The target is a bacterial Pleckstrin homology domain-containing protein from unclassified Candidatus Epulonipiscium.

Target sequence: MMNIINGKLKKVENNEFTELLNPLLVDGEGIVATYKAINDGIVFTNRRIIGLDFKGLTGKKIRYTSIPYSKLLFYYIETAGFADFDCELEIWLSLSESIKLNFASGADIGEVGKIIASYSK

Starting minibinder sequence: DRRVYTPFFMSPDGYRELFQMAYDALRRVTDPERRRRIQRLMAAIRNTDDDRVKYRAVKEIIELYREALQ

Here is the predicted structure of the unmutated complex.
Amino acid sequence: MMNIINGKLKKVENNEFTELLNPLLVDGEGIVATYKAINDGIVFTNRRIIGLDFKGLTGKKIRYTSIPYSKLLFYYIETAGFADFDCELEIWLSLSESIKLNFASGADIGEVGKIIASYSK
Amino acid sequence: DRRVYTPFFMSPDGYRELFQMAYDALRRVTDPERRRRIQRLMAAIRNTDDDRVKYRAVKEIIELYREALQ
């Protein structure tokens, strides 16, 4: 299991990581939603999921992870059930490799599910 | 029920790989209880309408296969 995001993701403005991402985006690629944890970020574009992991003591090293929607084998979104607090999304790229994303209370996990469904043909 | 209505999704390739893994586990596992468990999980994946049950069955098959390799 790969841990590219540590902590609970909160939705932020799509311009949060603009300076970091603009050089990496291809023609026709647009940011659909942006989520941020303490030292991490996840960005949903119309083509892929981009993970940002700020490494090092100062956060100057950034590890980028690019996950095209076409590479998803399966996923599942689970809510906490009773209280609608924290929600979890697990995405499997192979039967041996997965990514787990934890979303803070108040996050609209249905939006995340719709984004993935819309672009995961 | 407070679940987000985002269904479990698995691609056709994902199903193919999963069932191949399950059959490979059955060829390696001799313990009758573990063999029955694998078979029940495969049946659950085919027959349940509950996405949470289906998802847990998938994960458990993967774990049982990993154990069979040891």

All structures and binding effects described here are computed predictions, not measurements.

## Variant 1: Phe9Leu

Phe9Leu ranks worse than the starting design, which is the first reference. In the binder's first strand, Phe9 forms a backbone hydrogen bond with target Tyr75 and rests against that residue. With leucine, the complex cannot be modelled reliably, so contacts offer no explanation.

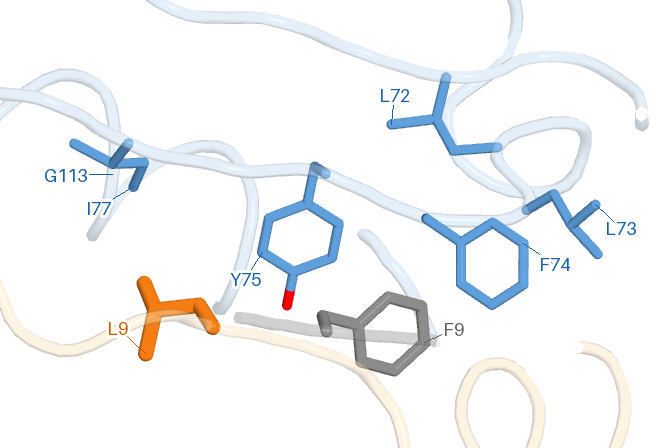
Phe9Leu near target Phe74, Tyr75 and Ile77, with the old side chain gray, the new one orange and target residues blue. Throughout, dashed lines are the polar contacts of just the one model drawn; the discussion ignores those that don't recur across predictions.

## Variant 2: Met10Trp

Met10Trp also ranks worse. Met10, the next residue in the binder's strand, lies against target Phe74. A rigid indole may fit poorly where flexible methionine sat, although the variant's placement is too uncertain to show this.

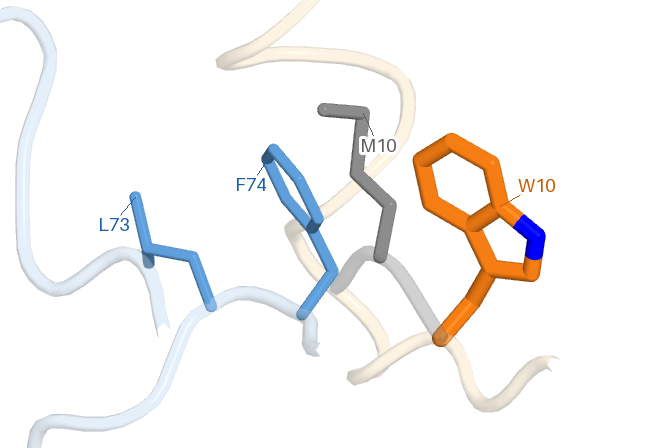
Met10Trp with target Leu73 and Phe74.

## Variant 3: Glu17Gln

Glu17Gln ranks far better and becomes the reference. In the binder's first helix, Glu17 contacts target Leu73, whereas the glutamine meets target Leu95. Both partners are hydrophobic, so the gain plausibly comes from removing a charge that is costly to shield from water.

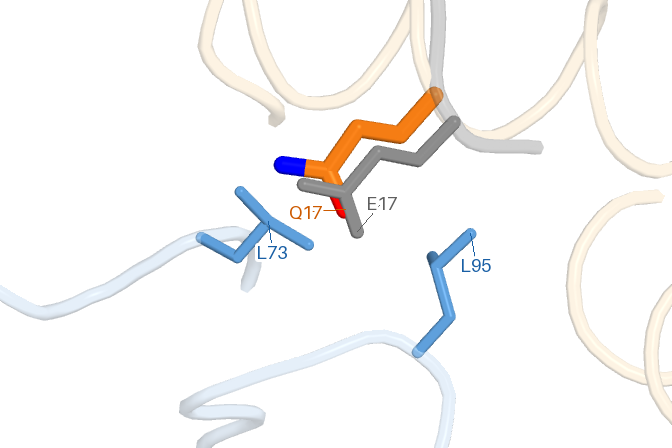
Glu17Gln with target Leu73 and Leu95.

## Variant 4: Pro7His and Ser11Thr

Together, Pro7His and Ser11Thr rank better, and both are carried forward. In the binder's strand, His7 keeps proline's backbone hydrogen bond to target Ile77, trades contact with target Tyr76 for Tyr75 and Ile77, and hydrogen-bonds to Tyr75.

In the following loop, Thr11 retains serine's backbone pairing with target Leu73 while adding nonpolar contact and another hydrogen bond to that backbone. Binder Tyr5 also gains hydrogen bonds to target Thr79. The pairing of strands appears more complete, but neither substitution can be credited alone.

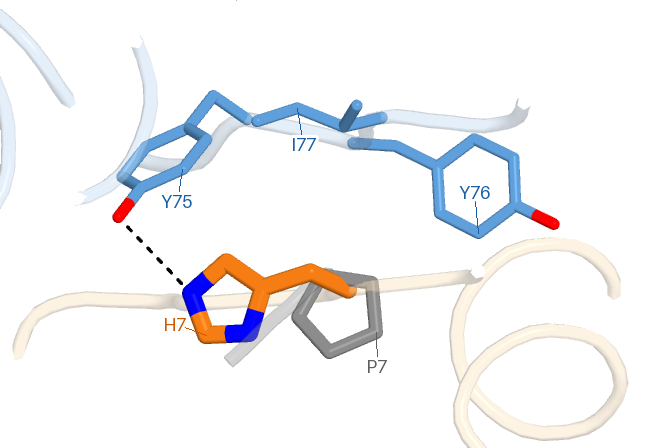
Pro7His with target Tyr75, Tyr76 and Ile77.

## Variant 5: Tyr55Phe

Tyr55Phe ranks worse than the reference. In the binder's third helix, Tyr55 sits against target Phe74, Tyr76 and Glu90 and hydrogen-bonds to Glu90 and Trp92. Phenylalanine preserves the packing but loses both bonds, which suggests that the hydroxyl matters.

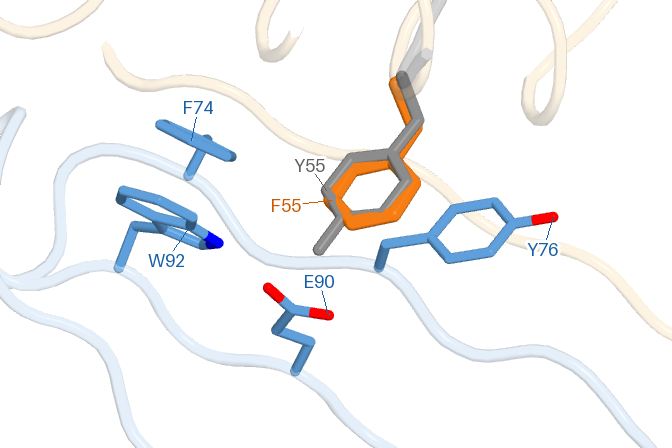
Tyr55Phe with target Phe74, Tyr76, Glu90 and Trp92.

## Variant 6: Phe8Tyr

With Phe8Tyr, the design ranks far worse. Phe8, in the binder's strand, spans target Phe74 and Tyr76, but tyrosine retains only Tyr76, and binder Tyr55 loses its packing against target Glu90. The added hydroxyl finds no partner on the target and may disturb this cluster of rings.

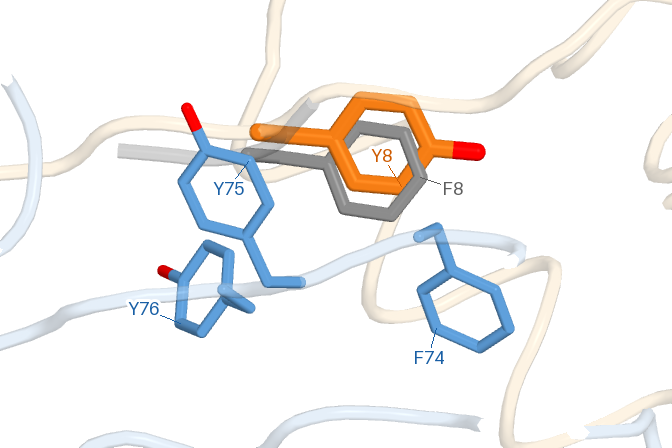
Phe8Tyr with target Phe74, Tyr75 and Tyr76.

## Variant 7: Phe9Gly

Phe9Gly ranks better and is adopted as the reference. Glycine gives up the ring's contact with target Tyr75 but keeps the backbone hydrogen bond. Binder Thr11 and Arg66 gain hydrogen bonds to the backbones of target Leu72 and Ser96, respectively, and binder Asp13 reaches target Leu73.

Some interactions disappear, including the salt bridge from binder Lys59 to target Glu90. Since leucine also fares worse than phenylalanine, the benefit may require removing the side chain altogether, allowing the binder to settle differently.

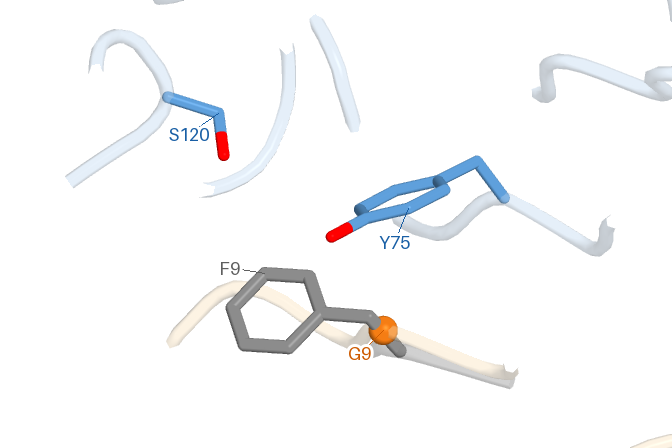
Phe9Gly with target Tyr75 and Ser120.

## Variant 8: Gly9Phe and Asp13Glu

The combination of Gly9Phe and Asp13Glu ranks worse. The restored ring again meets target Tyr75, while the longer Glu13, in the binder's first helix, only grazes target Leu73. Binder Ile62 loses target Trp92, and binder Arg66 loses its bond to target Ser96. The result agrees with the preference for glycine, leaving the share of Asp13Glu unresolved.

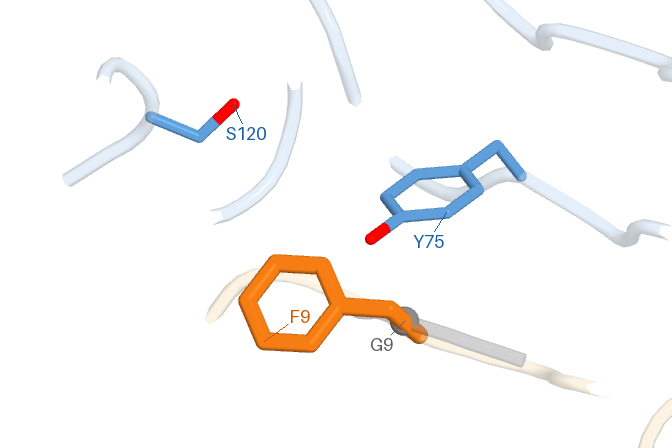
Gly9Phe with target Tyr75 and Ser120.

## Variant 9: Arg52Lys

Arg52Lys ranks about the same, so arginine stays. Either residue forms a salt bridge from the binder's third helix to target Glu78, suggesting that either positive group serves here.

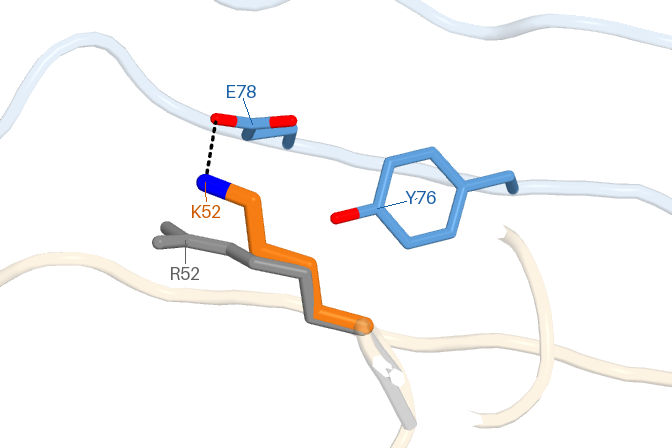
Arg52Lys with target Tyr76 and Glu78.

## Variant 10: Val4Pro and Gly9Phe

Val4Pro with Gly9Phe ranks worse. In the binder's N-terminal loop, proline exchanges valine's contact with target Glu78 for a marginal one with Thr79. Phe9 regains its contact with target Tyr75. Undoing the glycine substitution could account for the decline, so proline's own effect is unknown.

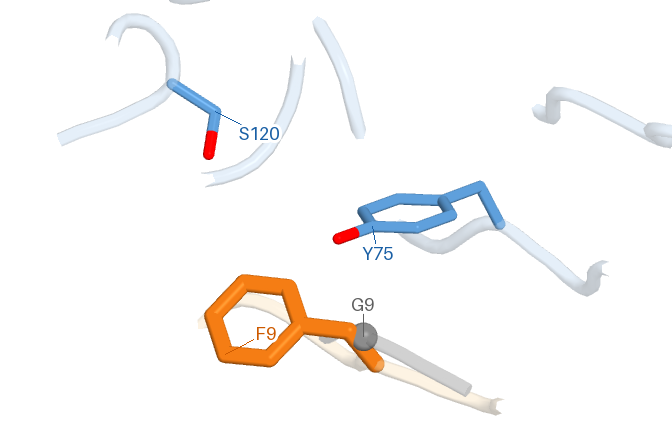
Gly9Phe with target Tyr75 and Ser120.

## Variant 11: Gln17Glu and Val58Lys

Introducing Gln17Glu and Val58Lys gives a design that ranks worse. Binder residue 17, by now back against target Leu73, stays there but regains its charge. In the third helix, Val58 contacts target Phe74, whereas lysine has no consistent partner, and binder Tyr55 loses Phe74 too. Both substitutions put charge near hydrophobic surface, a likely penalty, although only the one at position 17 has been examined alone.

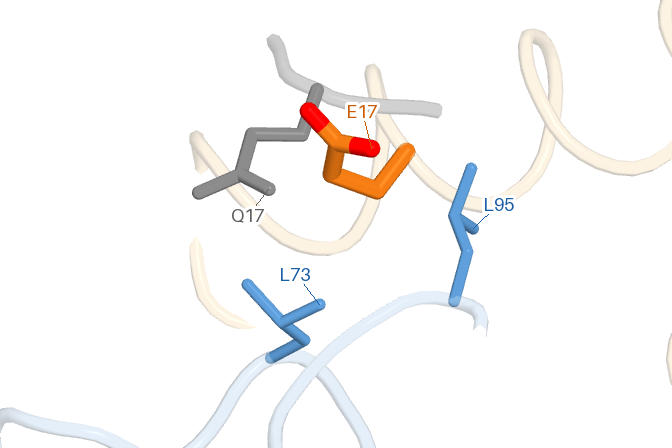
Gln17Glu with target Leu73 and Leu95.

## Variant 12: Phe8Leu

Phe8Leu leaves the ranking essentially unchanged and is not retained. Like phenylalanine, leucine touches both target Phe74 and Tyr76. The site thus seems to accept a nonpolar side chain without an aromatic ring.

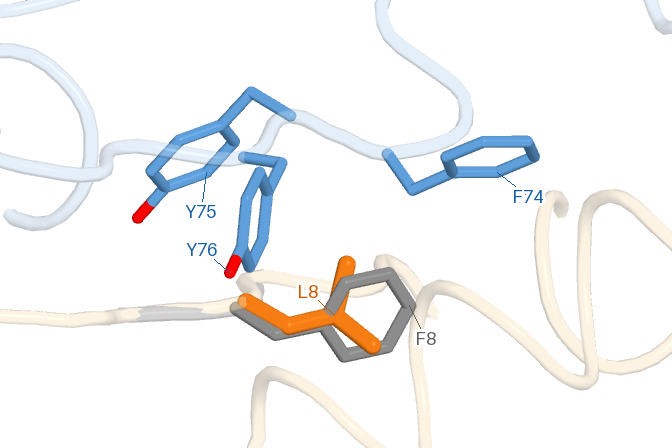
Phe8Leu with target Phe74, Tyr75 and Tyr76.

## Variant 13: Phe8Trp

Phe8Trp ranks worse. Tryptophan keeps the contacts with target Phe74 and Tyr76, so these do not explain the decline. Taken with the tyrosine and leucine variants, the result suggests a site that disfavors anything larger or more polar than phenylalanine.

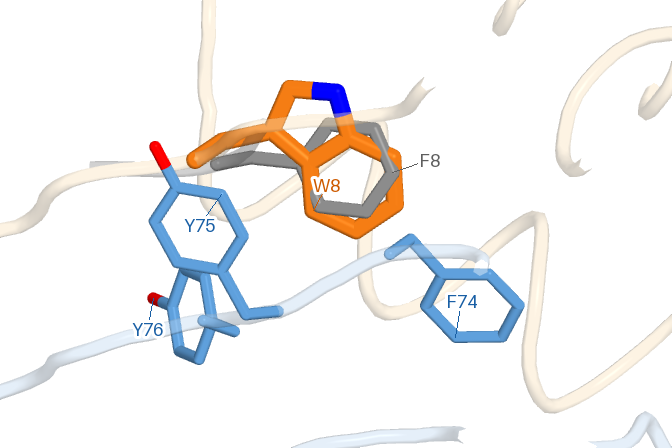
Phe8Trp with target Phe74, Tyr75 and Tyr76.

## Variant 14: Arg3Leu and Val4Ser

Arg3Leu and Val4Ser together rank level with the reference, which stands. In the binder's N-terminal loop, residue 3 loses its backbone hydrogen bond to target Gly81, and residue 4 leaves target Glu78 and only brushes Thr79. These contacts may matter little, or a new hydrogen bond from binder Tyr5 to Thr79 may compensate.

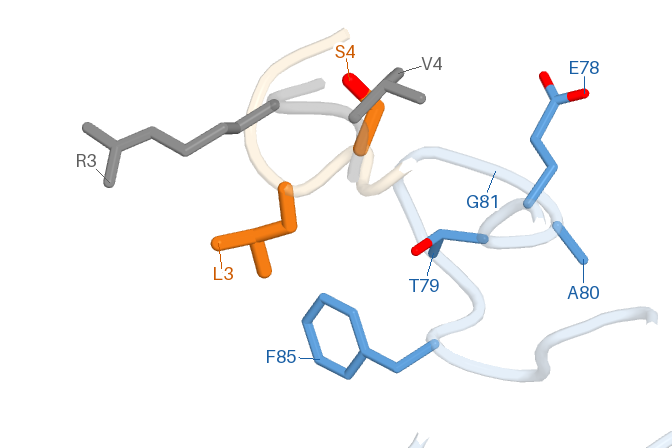
Arg3Leu and Val4Ser with target Glu78, Thr79 and Gly81.

## Variant 15: Arg2Lys

Arg2Lys makes no clear difference to the ranking and is set aside. Near the binder's N-terminus, arginine lies against target Phe85 and lysine against target Phe82. Either long, positive side chain can apparently find an aromatic partner.

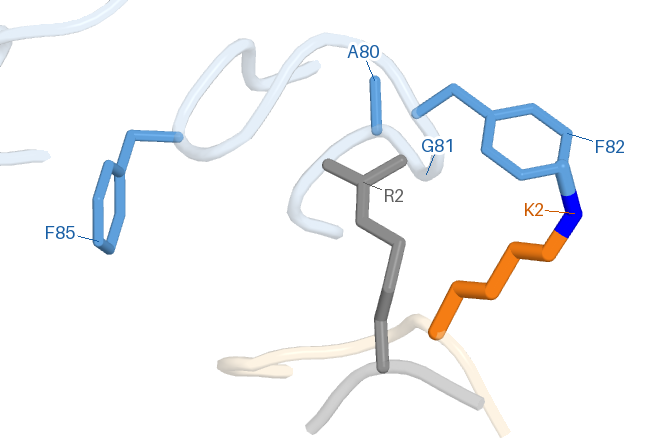
Arg2Lys with target Phe82 and Phe85.

## Variant 16: Val4Ile

Val4Ile also ranks about the same, and valine remains. Isoleucine replaces the contact with target Glu78 by glancing ones with Thr79, Ala80 and Gly81. This part of the binder's loop seems to have no pocket that rewards an extra carbon.

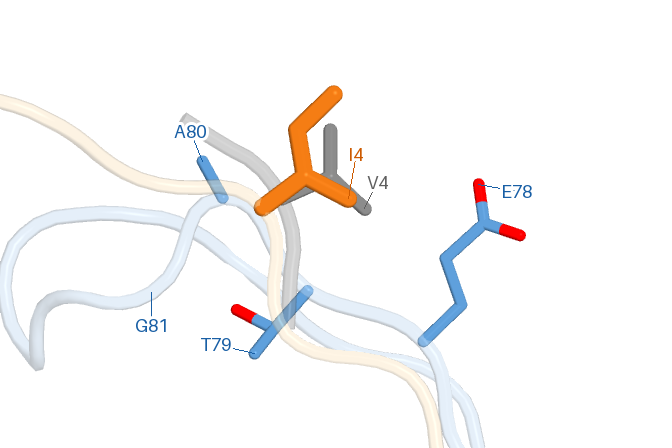
Val4Ile with target Glu78, Thr79, Ala80 and Gly81.

## Variant 17: Tyr5Thr and Leu18Ile

The pair Tyr5Thr and Leu18Ile ranks worse. Tyr5, in the binder's strand, covers target Ile77, Thr79 and Ile109, whereas threonine keeps only the backbone bond to Thr79. In the first helix, Ile18 meets target Leu95 more fully than leucine does, but binder Tyr55 loses its contact with target Phe74 and its bond to Trp92. Removing the ring is a plausible cause, though neither substitution is isolated.

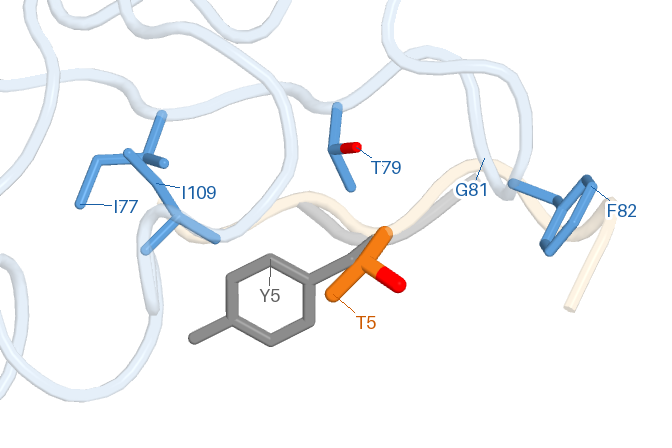
Tyr5Thr with target Ile77, Thr79 and Ile109.

## Variant 18: Tyr55Ile

Tyr55Ile ranks far worse. Binder Tyr55 engages target Phe74, Tyr76, Glu90 and Trp92, but isoleucine reaches only Tyr76 and forms neither hydrogen bond. Binder Thr6 and Lys59 also lose contacts. The milder decline with phenylalanine suggests that ring and hydroxyl each contribute.

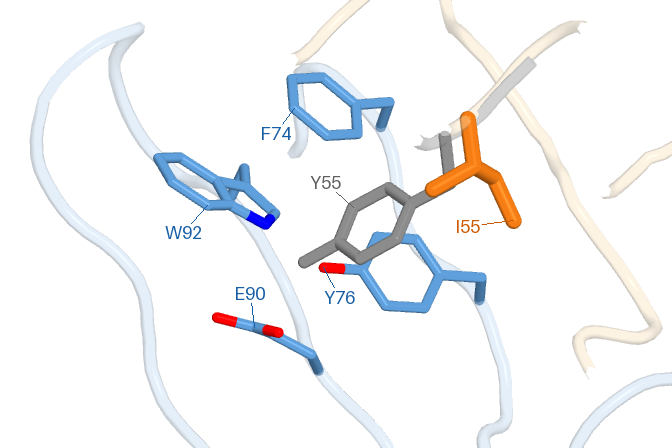
Tyr55Ile with target Phe74, Tyr76, Glu90 and Trp92.

## Variant 19: Gly14Gln and Met21Phe

Gly14Gln with Met21Phe, both in the binder's first helix, ranks far worse. Glycine scarcely reaches target Leu73, while glutamine contacts both Leu72 and Leu73 and hydrogen-bonds to the Leu72 backbone. Phe21 keeps methionine's contact with target Leu95.

However, binder Thr11 loses its bond to Leu72 and its backbone pairing with Leu73, and binder His7 loses its packing against target Ile77. Added bulk at either position may displace the strand.

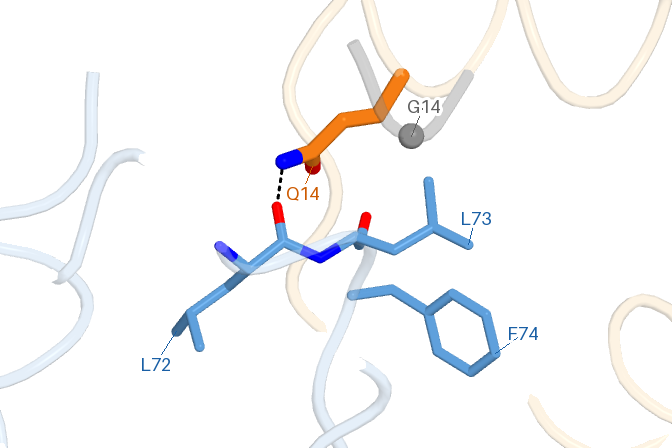
Gly14Gln with target Leu72, Leu73 and Phe74.

## The final design

The best design is variant 7, which carries Pro7His, Phe9Gly, Ser11Thr and Glu17Gln. It ranks far better than the starting design, and its interface is predicted with confidence.

Final sequence: DRRVYTHFGMTPDGYRQLFQMAYDALRRVTDPERRRRIQRLMAAIRNTDDDRVKYRAVKEIIELYREALQ

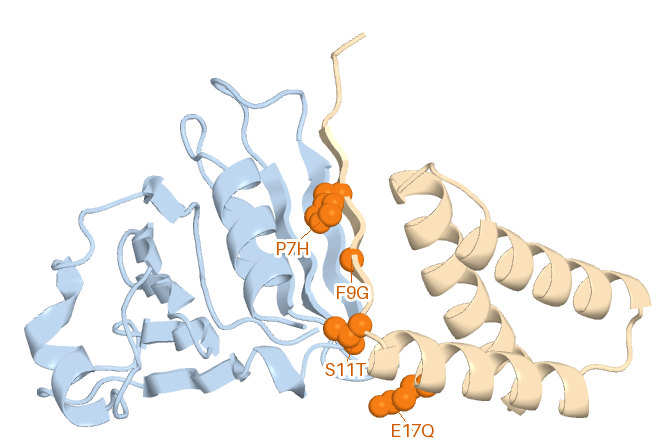
The final complex, with the target pale blue, the binder pale orange and side chains that differ from the start as orange spheres.

The predictions favor a binder that pairs its backbone with the target's strand, with binder residues 5, 7, 9 and 11 bonded to target Thr79, Ile77, Tyr75 and Leu73, respectively. Along this stretch they prefer glycine at position 9, His7 with Thr11, methionine over tryptophan at 10 and, less certainly, tyrosine at 5.

Target Phe74 and Tyr76 are best met by phenylalanine or leucine at binder position 8 and by tyrosine at 55, whose hydroxyl reaches target Glu90 and Trp92. Neutral glutamine suits binder position 17, beside the target's leucines, and either arginine or lysine at 52 complements target Glu78. Binder positions 2 to 4 appear comparatively tolerant.

The predictions argue against tyrosine or tryptophan at binder position 8, leucine or phenylalanine at 9, glutamate at 17 and replacing Tyr55. Evidence from paired substitutions alone also cautions against charge at position 58 and added bulk at 14 and 21.